# Tuning a minibinder against a DUF86 domain-containing protein

The target was a DUF86 domain-containing protein, possibly just one domain of it, from unclassified Halobacteriales. Its site was a mostly helical surface, with a hydrophobic strip bordered by charged side chains.

Target sequence: MTDRTVAAEKLRLVDQYTDELREMRDVPRDEYLADVMRQRAVERSFMNAIQACIDIAEHVRATEGLAPDGTSKEAVEALGDAGIVSAETESRLIEAVGFRNVLAHRYGSIDHDVVYDLLHEDVAWLERFKREVARWLAE

Starting binder: GEEEEEKDEFFIERVKFALRIIRRMKMSKDELELFLDEKDLKRLERVAKKYPKKRKEYEDFLKSL

The two are predicted to dock like this:
């Protein structure tokens, strides 16, 4: 699989998980808080969407010879420094990396009200990340 | 410049996000490292000095860490 084909395949995963999140968020808070299966699916889709973005950042960092090996956060920073993603998208993805770490670290003790709020705030940055990377791939 | 100031503003919003999550989920200060590494903490210190009008707000963030 070519380097650009790998990135394009992972962008499709980002779309898939973003669509799942948008579909699953269309419920009232009280219904979400009572629905363990939906809570788990939302958490999984958040983690998967964020991980797909991280994987893209790490793949692009490696194939473009950007910055030394490092953390997932540093891979995202490298994309921003190279102008592949905007400063806003870089910042939002770094926030998301932190949130993904919380989901993994706090396994079994997640505050579902917080997850519900984040699900309804703004997941549009995922779409922005996809568009910015896709534009760069087409150059 | 204007681009550097914009990047600093995005960085501060990221710090605010981290503190919000930590407070709402009643996380310990040890869990701050899930969001902010040592380089971030040093950057926050520099940004606080760089913007005198926002210094108290940024120093309060540092103290809450």

The binder had 65 residues, so every residue numbered 73 or higher below belongs to the target. All structures and shifts in binding were predicted by computation, not measured.

## 1. Phe10Leu/Arg14Gln

In the binder's first helix, Phe10 lay against the target's Ala87, Glu88 and Ser91, while Arg14 touched Ile94 and Glu95 near the positive Lys73. Predicted affinity increased, and this variant became the working design. Leu10 kept Ala87 and Ser91, and Gln14 added a hydrogen bond to Ser91. That bond and relief of charge repulsion may have outweighed a lost Asp37–Lys73 salt bridge.

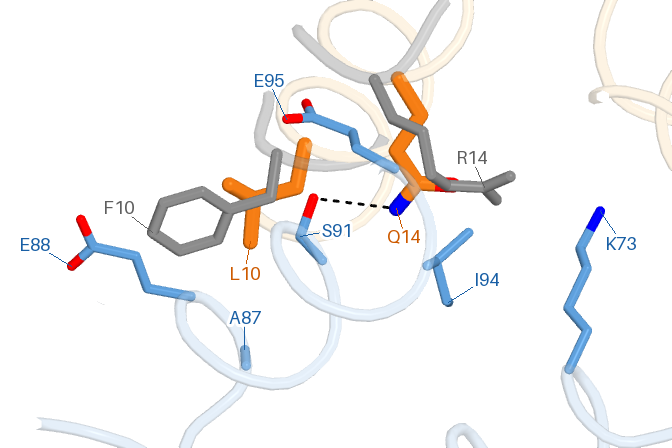
Phe10Leu and Arg14Gln (old side chains gray, new orange) beside target Lys73, Ala87 and Ser91 (blue). These views use one predicted model apiece and draw its polar contacts as dashes; some don't hold up in repeat predictions, and the text doesn't count them.

## 2. Arg24Pro/Asp40Tyr

Arg24, in the first helix, touched Val114 and paired with Asp117; Asp40, in the third, paired with Lys73. The variant was far inferior by the score. It could not be placed reliably, but both changes removed salt-bridging charges, and proline may have distorted the helix.

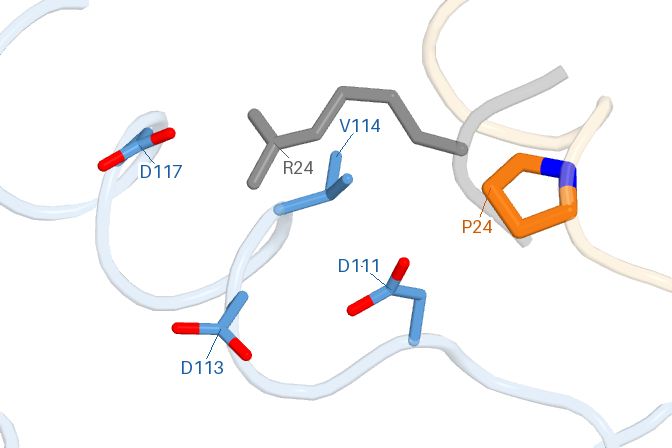
Arg24Pro with target Val114 and Asp117.

## 3. Glu13His/Phe17Leu/Met25Ser

Along the first helix, Glu13 grazed Glu95, Phe17 met Glu95, Phe99 and Leu118, and Met25 nestled among Val102, Ile110 and Val114. These changes were predicted to diminish binding greatly. His13 stayed marginal, Leu17 kept only Glu95, and Ser25 hardly reached the target, suggesting that the smaller side chains left the hydrophobic strip uncovered.

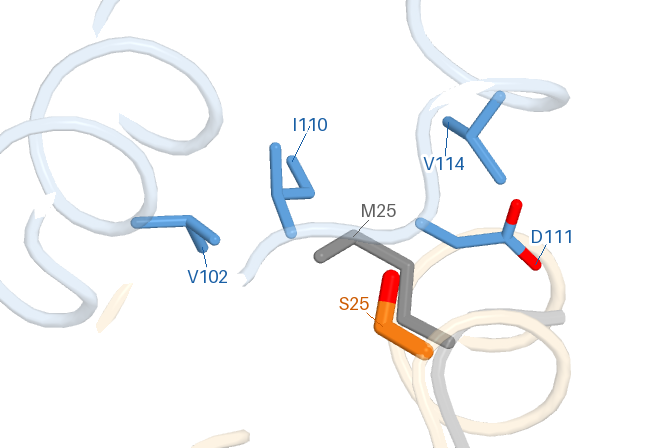
Met25Ser with target Val102, Ile110 and Val114.

## 4. Glu13Asp/Met27Asn/Lys39Arg

Glu13 skimmed Glu95, the loop residue Met27 rested on Val102 and Arg106, and Lys39, in the third helix, paired with Glu74. Predicted affinity decreased sharply. Asn27 made no lasting contact, and Arg39 switched to Glu77 while approaching Lys73. Met25 also lost Ile110 and Val114, so disturbed packing around the loop probably contributed.

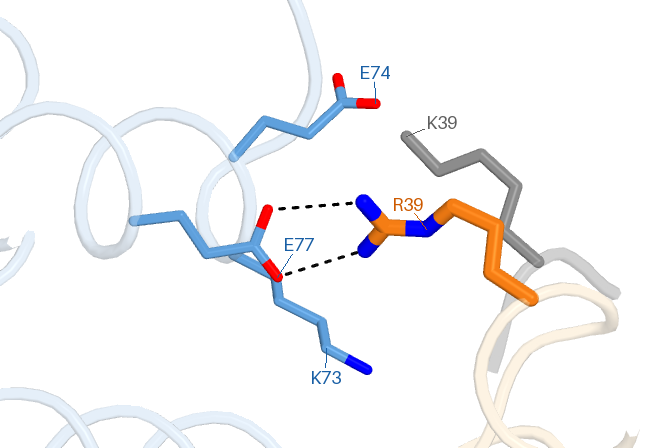
Lys39Arg with target Lys73, Glu74 and Glu77.

## 5. Glu31Gly/Leu34Thr/Leu36Met

In the second helix, Glu31 hydrogen-bonded to His105 and paired with Arg106, and Leu34 covered Asn101, Val102 and His105. Leu36, in a loop, had no regular partner. By the score, this variant was inferior. Neither Gly31 nor Met36 engaged the target, and Thr34 retained only Asn101, which likely loosened this helix's hold.

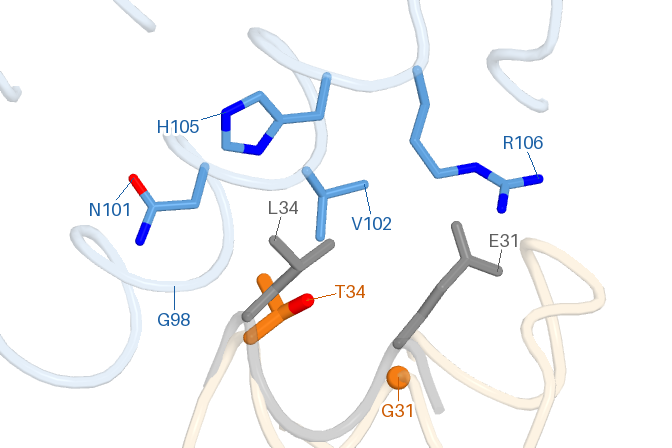
Glu31Gly and Leu34Thr with target Asn101, His105 and Arg106.

## 6. Glu13Arg/Ile22Ser/Met27Leu

Glu13 only brushed Glu95, Ile22 in the same helix had no lasting target contact, and Met27 touched Val102 and Arg106. The combination was predicted to boost binding and became the working design. Arg13 formed salt bridges with Glu88 and Glu95 and a hydrogen bond to Ser91, despite nearby Arg92. Ser22 stayed off the interface and Leu27 kept Val102. Charge matching was the likeliest explanation, though no variant isolated it.

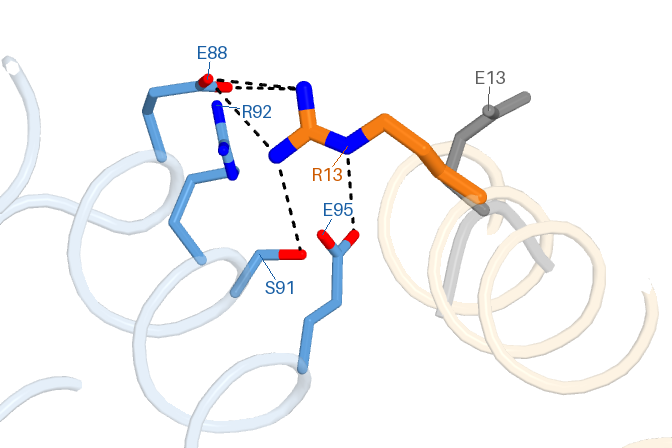
Glu13Arg with target Glu88, Ser91, Arg92 and Glu95.

## 7. Phe17Asn/Met25Leu/Asp40Glu

Phe17 now touched Glu95 and Leu118, Met25 sat against Val102, Ile110 and Val114, and Asp40 paired with Lys73. A large decrease in predicted affinity followed. Glu40 kept the salt bridge and Leu25 traded Val102 for Phe99, but Asn17 lost Leu118. Removing the aromatic ring was plausibly the main cost.

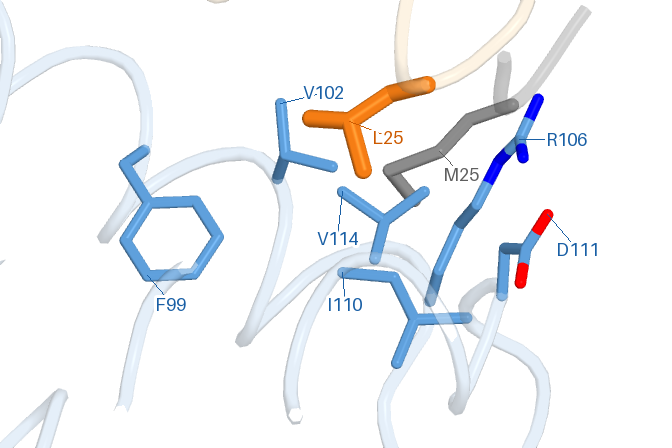
Met25Leu with target Phe99, Val102, Ile110 and Val114.

## 8. Ile21Leu/Arg24His

On the first helix, Ile21 leaned on Leu118, and Arg24 engaged Val114 and Asp117. The pair of changes was predicted to diminish binding. Leu21 shifted to Phe99 and Val114, while His24 kept only Val114. Histidine is shorter and mostly neutral, so the missing salt bridge may explain part of the loss.

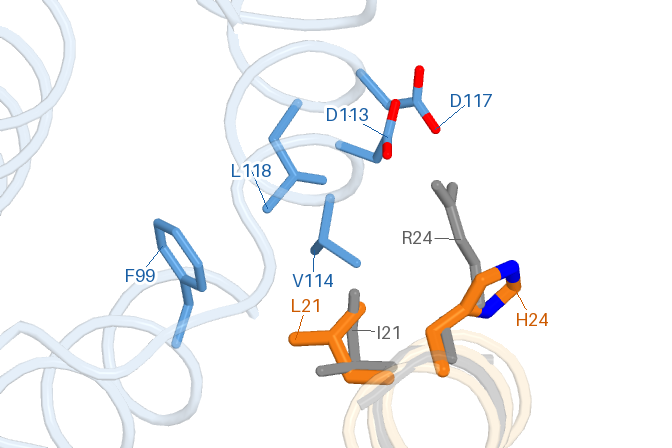
Ile21Leu and Arg24His with target Phe99, Val114, Asp117 and Leu118.

## 9. Arg24Val/Leu27Tyr

Arg24 reached Val114 and Asp117, and Leu27 touched Val102. This variant was much inferior by the score, and its placement was uncertain. Valine cannot form a salt bridge and tyrosine may have crowded the loop, but no contacts confirmed either explanation.

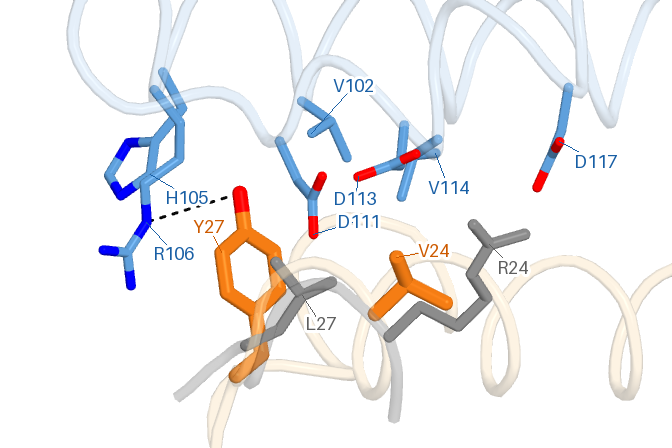
Arg24Val and Leu27Tyr with target Val102, Val114 and Asp117.

## 10. Glu31Gln/Asp40Gly

Both acids faced basic partners: Glu31 held Arg106 and His105, and Asp40 held Lys73. Predicted affinity decreased steeply. Gln31 touched only Tyr107, Gly40 disengaged, and the backbone hydrogen bonds linking Met25 and Lys26 to Arg106 disappeared. The negative charges probably helped position the binder.

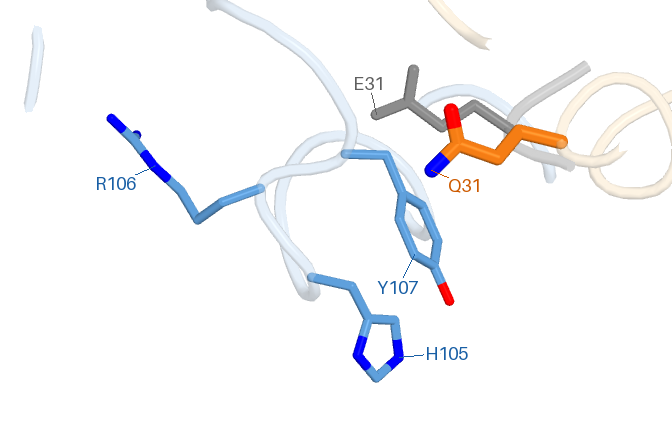
Glu31Gln with target His105, Arg106 and Tyr107.

## 11. Leu10Phe/Gln14Arg/Leu27Met

These changes restored starting residues where Leu10 met Ala87 and Ser91, Gln14 met Ser91, Ile94 and Glu95, and Leu27 met Val102. The result was inferior by the score. Arg14 again sat near Lys73, and Phe10 touched Glu88 while Arg13 lost its bridge to that residue. As in the first variant, repulsion at position 14 was a plausible factor.

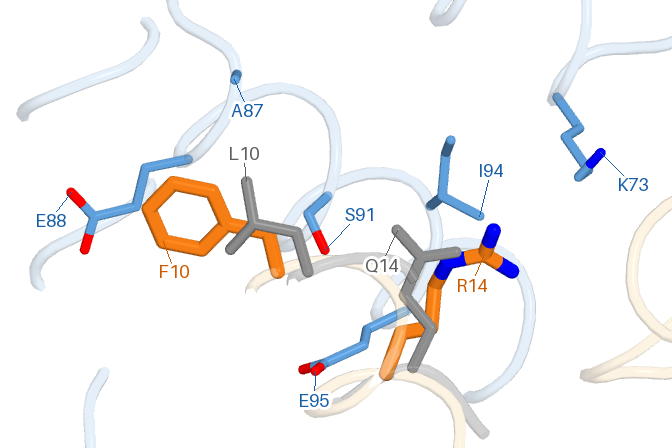
Leu10Phe and Gln14Arg with target Lys73, Glu88 and Ser91.

## 12. Phe17Asn/Leu27Asn/Phe35Met

Phe17 contacted Glu95 and Leu118, Leu27 contacted Val102, and Phe35, in the second helix, lay across Gly98, Phe99 and Val102. Binding was predicted to diminish greatly. No dependable arrangement emerged, though losing so much nonpolar surface opposite the strip was a likely cause.

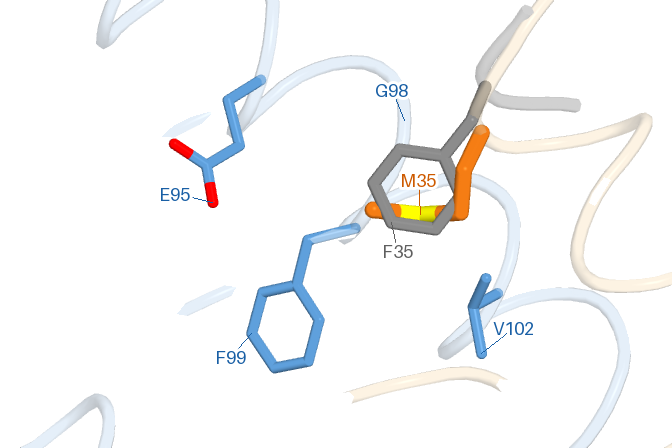
Phe35Met with target Gly98, Phe99 and Val102.

## 13. Arg13Tyr/Phe17Trp

Arg13 bridged Glu88 and Glu95, and Phe17 rested on Glu95 and Leu118. Predicted affinity decreased markedly. Trp17 kept both partners, but Tyr13 merely grazed Glu95, and the binder's Arg20 lost its pairing with Glu121. Lost salt bridges seemed the likely reason, perhaps compounded by tryptophan's bulk.

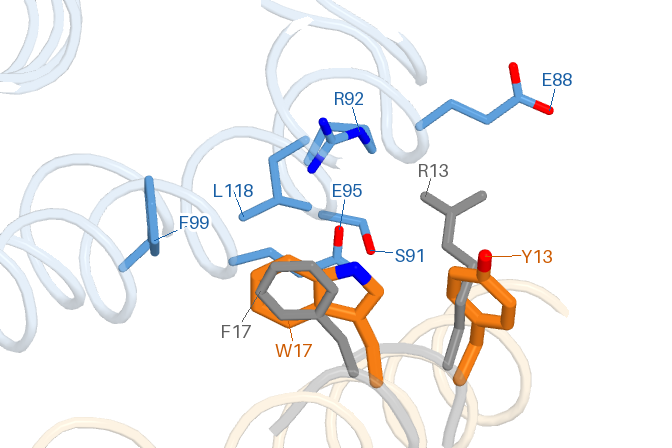
Arg13Tyr and Phe17Trp with target Glu88, Glu95 and Leu118.

## 14. Leu10Ala/Leu34Ala

Leu10 covered Ala87 and Ser91, and Leu34 covered Asn101, Val102 and His105. The double change proved far inferior by the score. Ala10 scarcely reached Ser91 and Ala34 kept only Asn101, suggesting that a methyl group was too small at one or both positions.

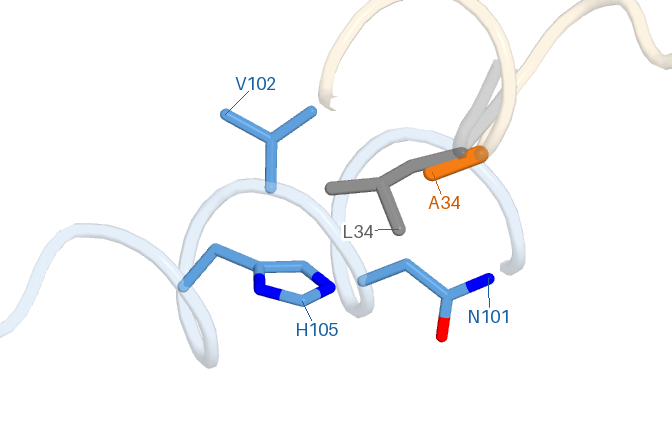
Leu34Ala with target Asn101, Val102 and His105.

## 15. Leu10Glu/Lys39Tyr

Leu10 sat on Ala87 and Ser91, and Lys39 paired with Glu74. Predicted affinity was essentially unchanged, and the working design was kept. Glu10 lay against the like-charged Glu88, which Arg13 released. Tyr39 spread over Lys73, Glu74, Glu77 and Ile94 and hydrogen-bonded to Glu77, so gains and losses may have cancelled.

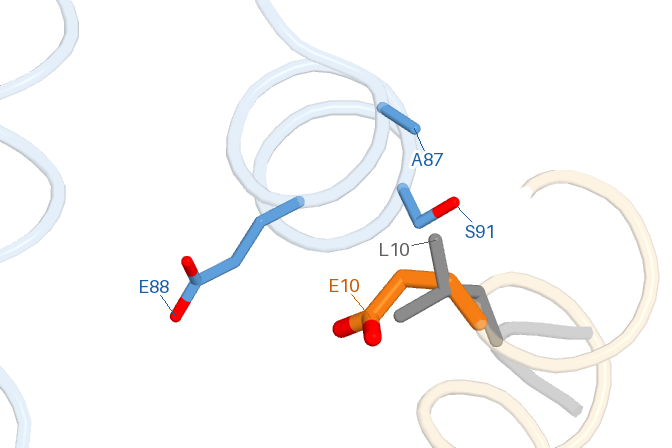
Leu10Glu with target Ala87, Glu88 and Ser91.

## 16. Gln14Glu/Met25Ile/Leu34Ile

Gln14 hydrogen-bonded to Ser91 beside Glu95, Met25 touched Val102, Ile110 and Val114, and Leu34 touched Asn101, Val102 and His105. Together the changes were predicted to diminish binding severely. The modelled complex was too uncertain to explain why; an acid near Glu95 and poorly fitting beta-branched side chains were both possibilities.

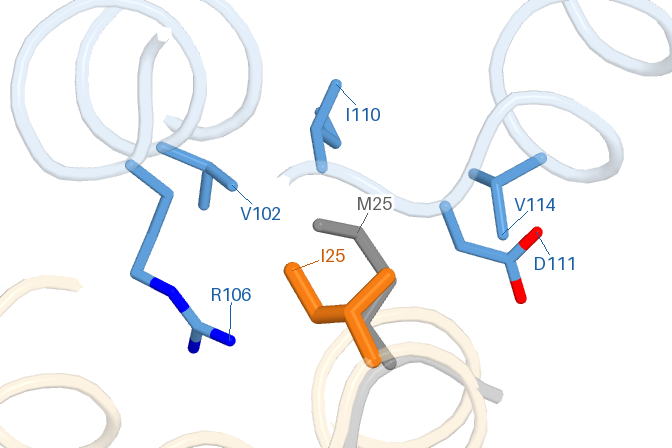
Met25Ile with target Val102, Ile110 and Val114.

## What this target wants from a binder

The best design came from variant 6, carried Phe10Leu/Glu13Arg/Arg14Gln/Ile22Ser/Met27Leu, and was far superior to the start by the score.

Final binder: GEEEEEKDELFIRQVKFALRISRRMKLSKDELELFLDEKDLKRLERVAKKYPKKRKEYEDFLKSL

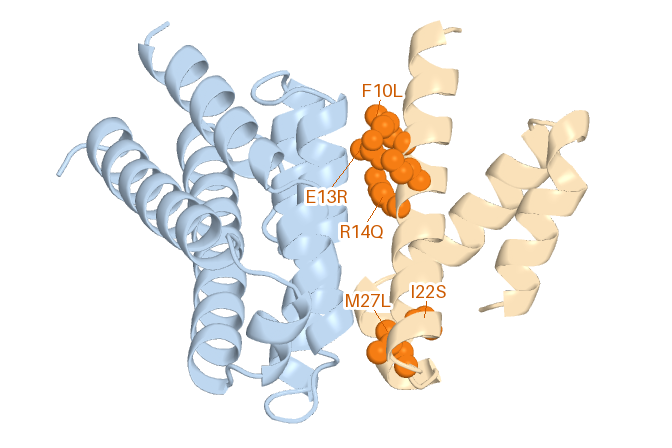
The final complex, with the target pale blue, the binder pale orange and the changed side chains as orange spheres.

The predictions favored substantial nonpolar side chains along the target's strip of Phe99, Val102, Ile110, Val114 and Leu118, supplied by the binder's Phe17, Ile21, Met25, Leu27, Leu34 and Phe35. Around it they favored matched charges: Arg13 facing Glu88 and Glu95, Arg20 facing Glu121, Arg24 facing Asp117, Glu31 facing Arg106, and Asp40 facing Lys73. A neutral hydrogen-bonding residue appeared to suit position 14, while positions 10 and 39 tolerated one joint replacement.

They disfavored small or polar residues over the strip, either charge at position 14, and giving up the salt bridges at 13, 24, 31 and 40. Every variant combined changes, so these preferences for individual positions remain inferences.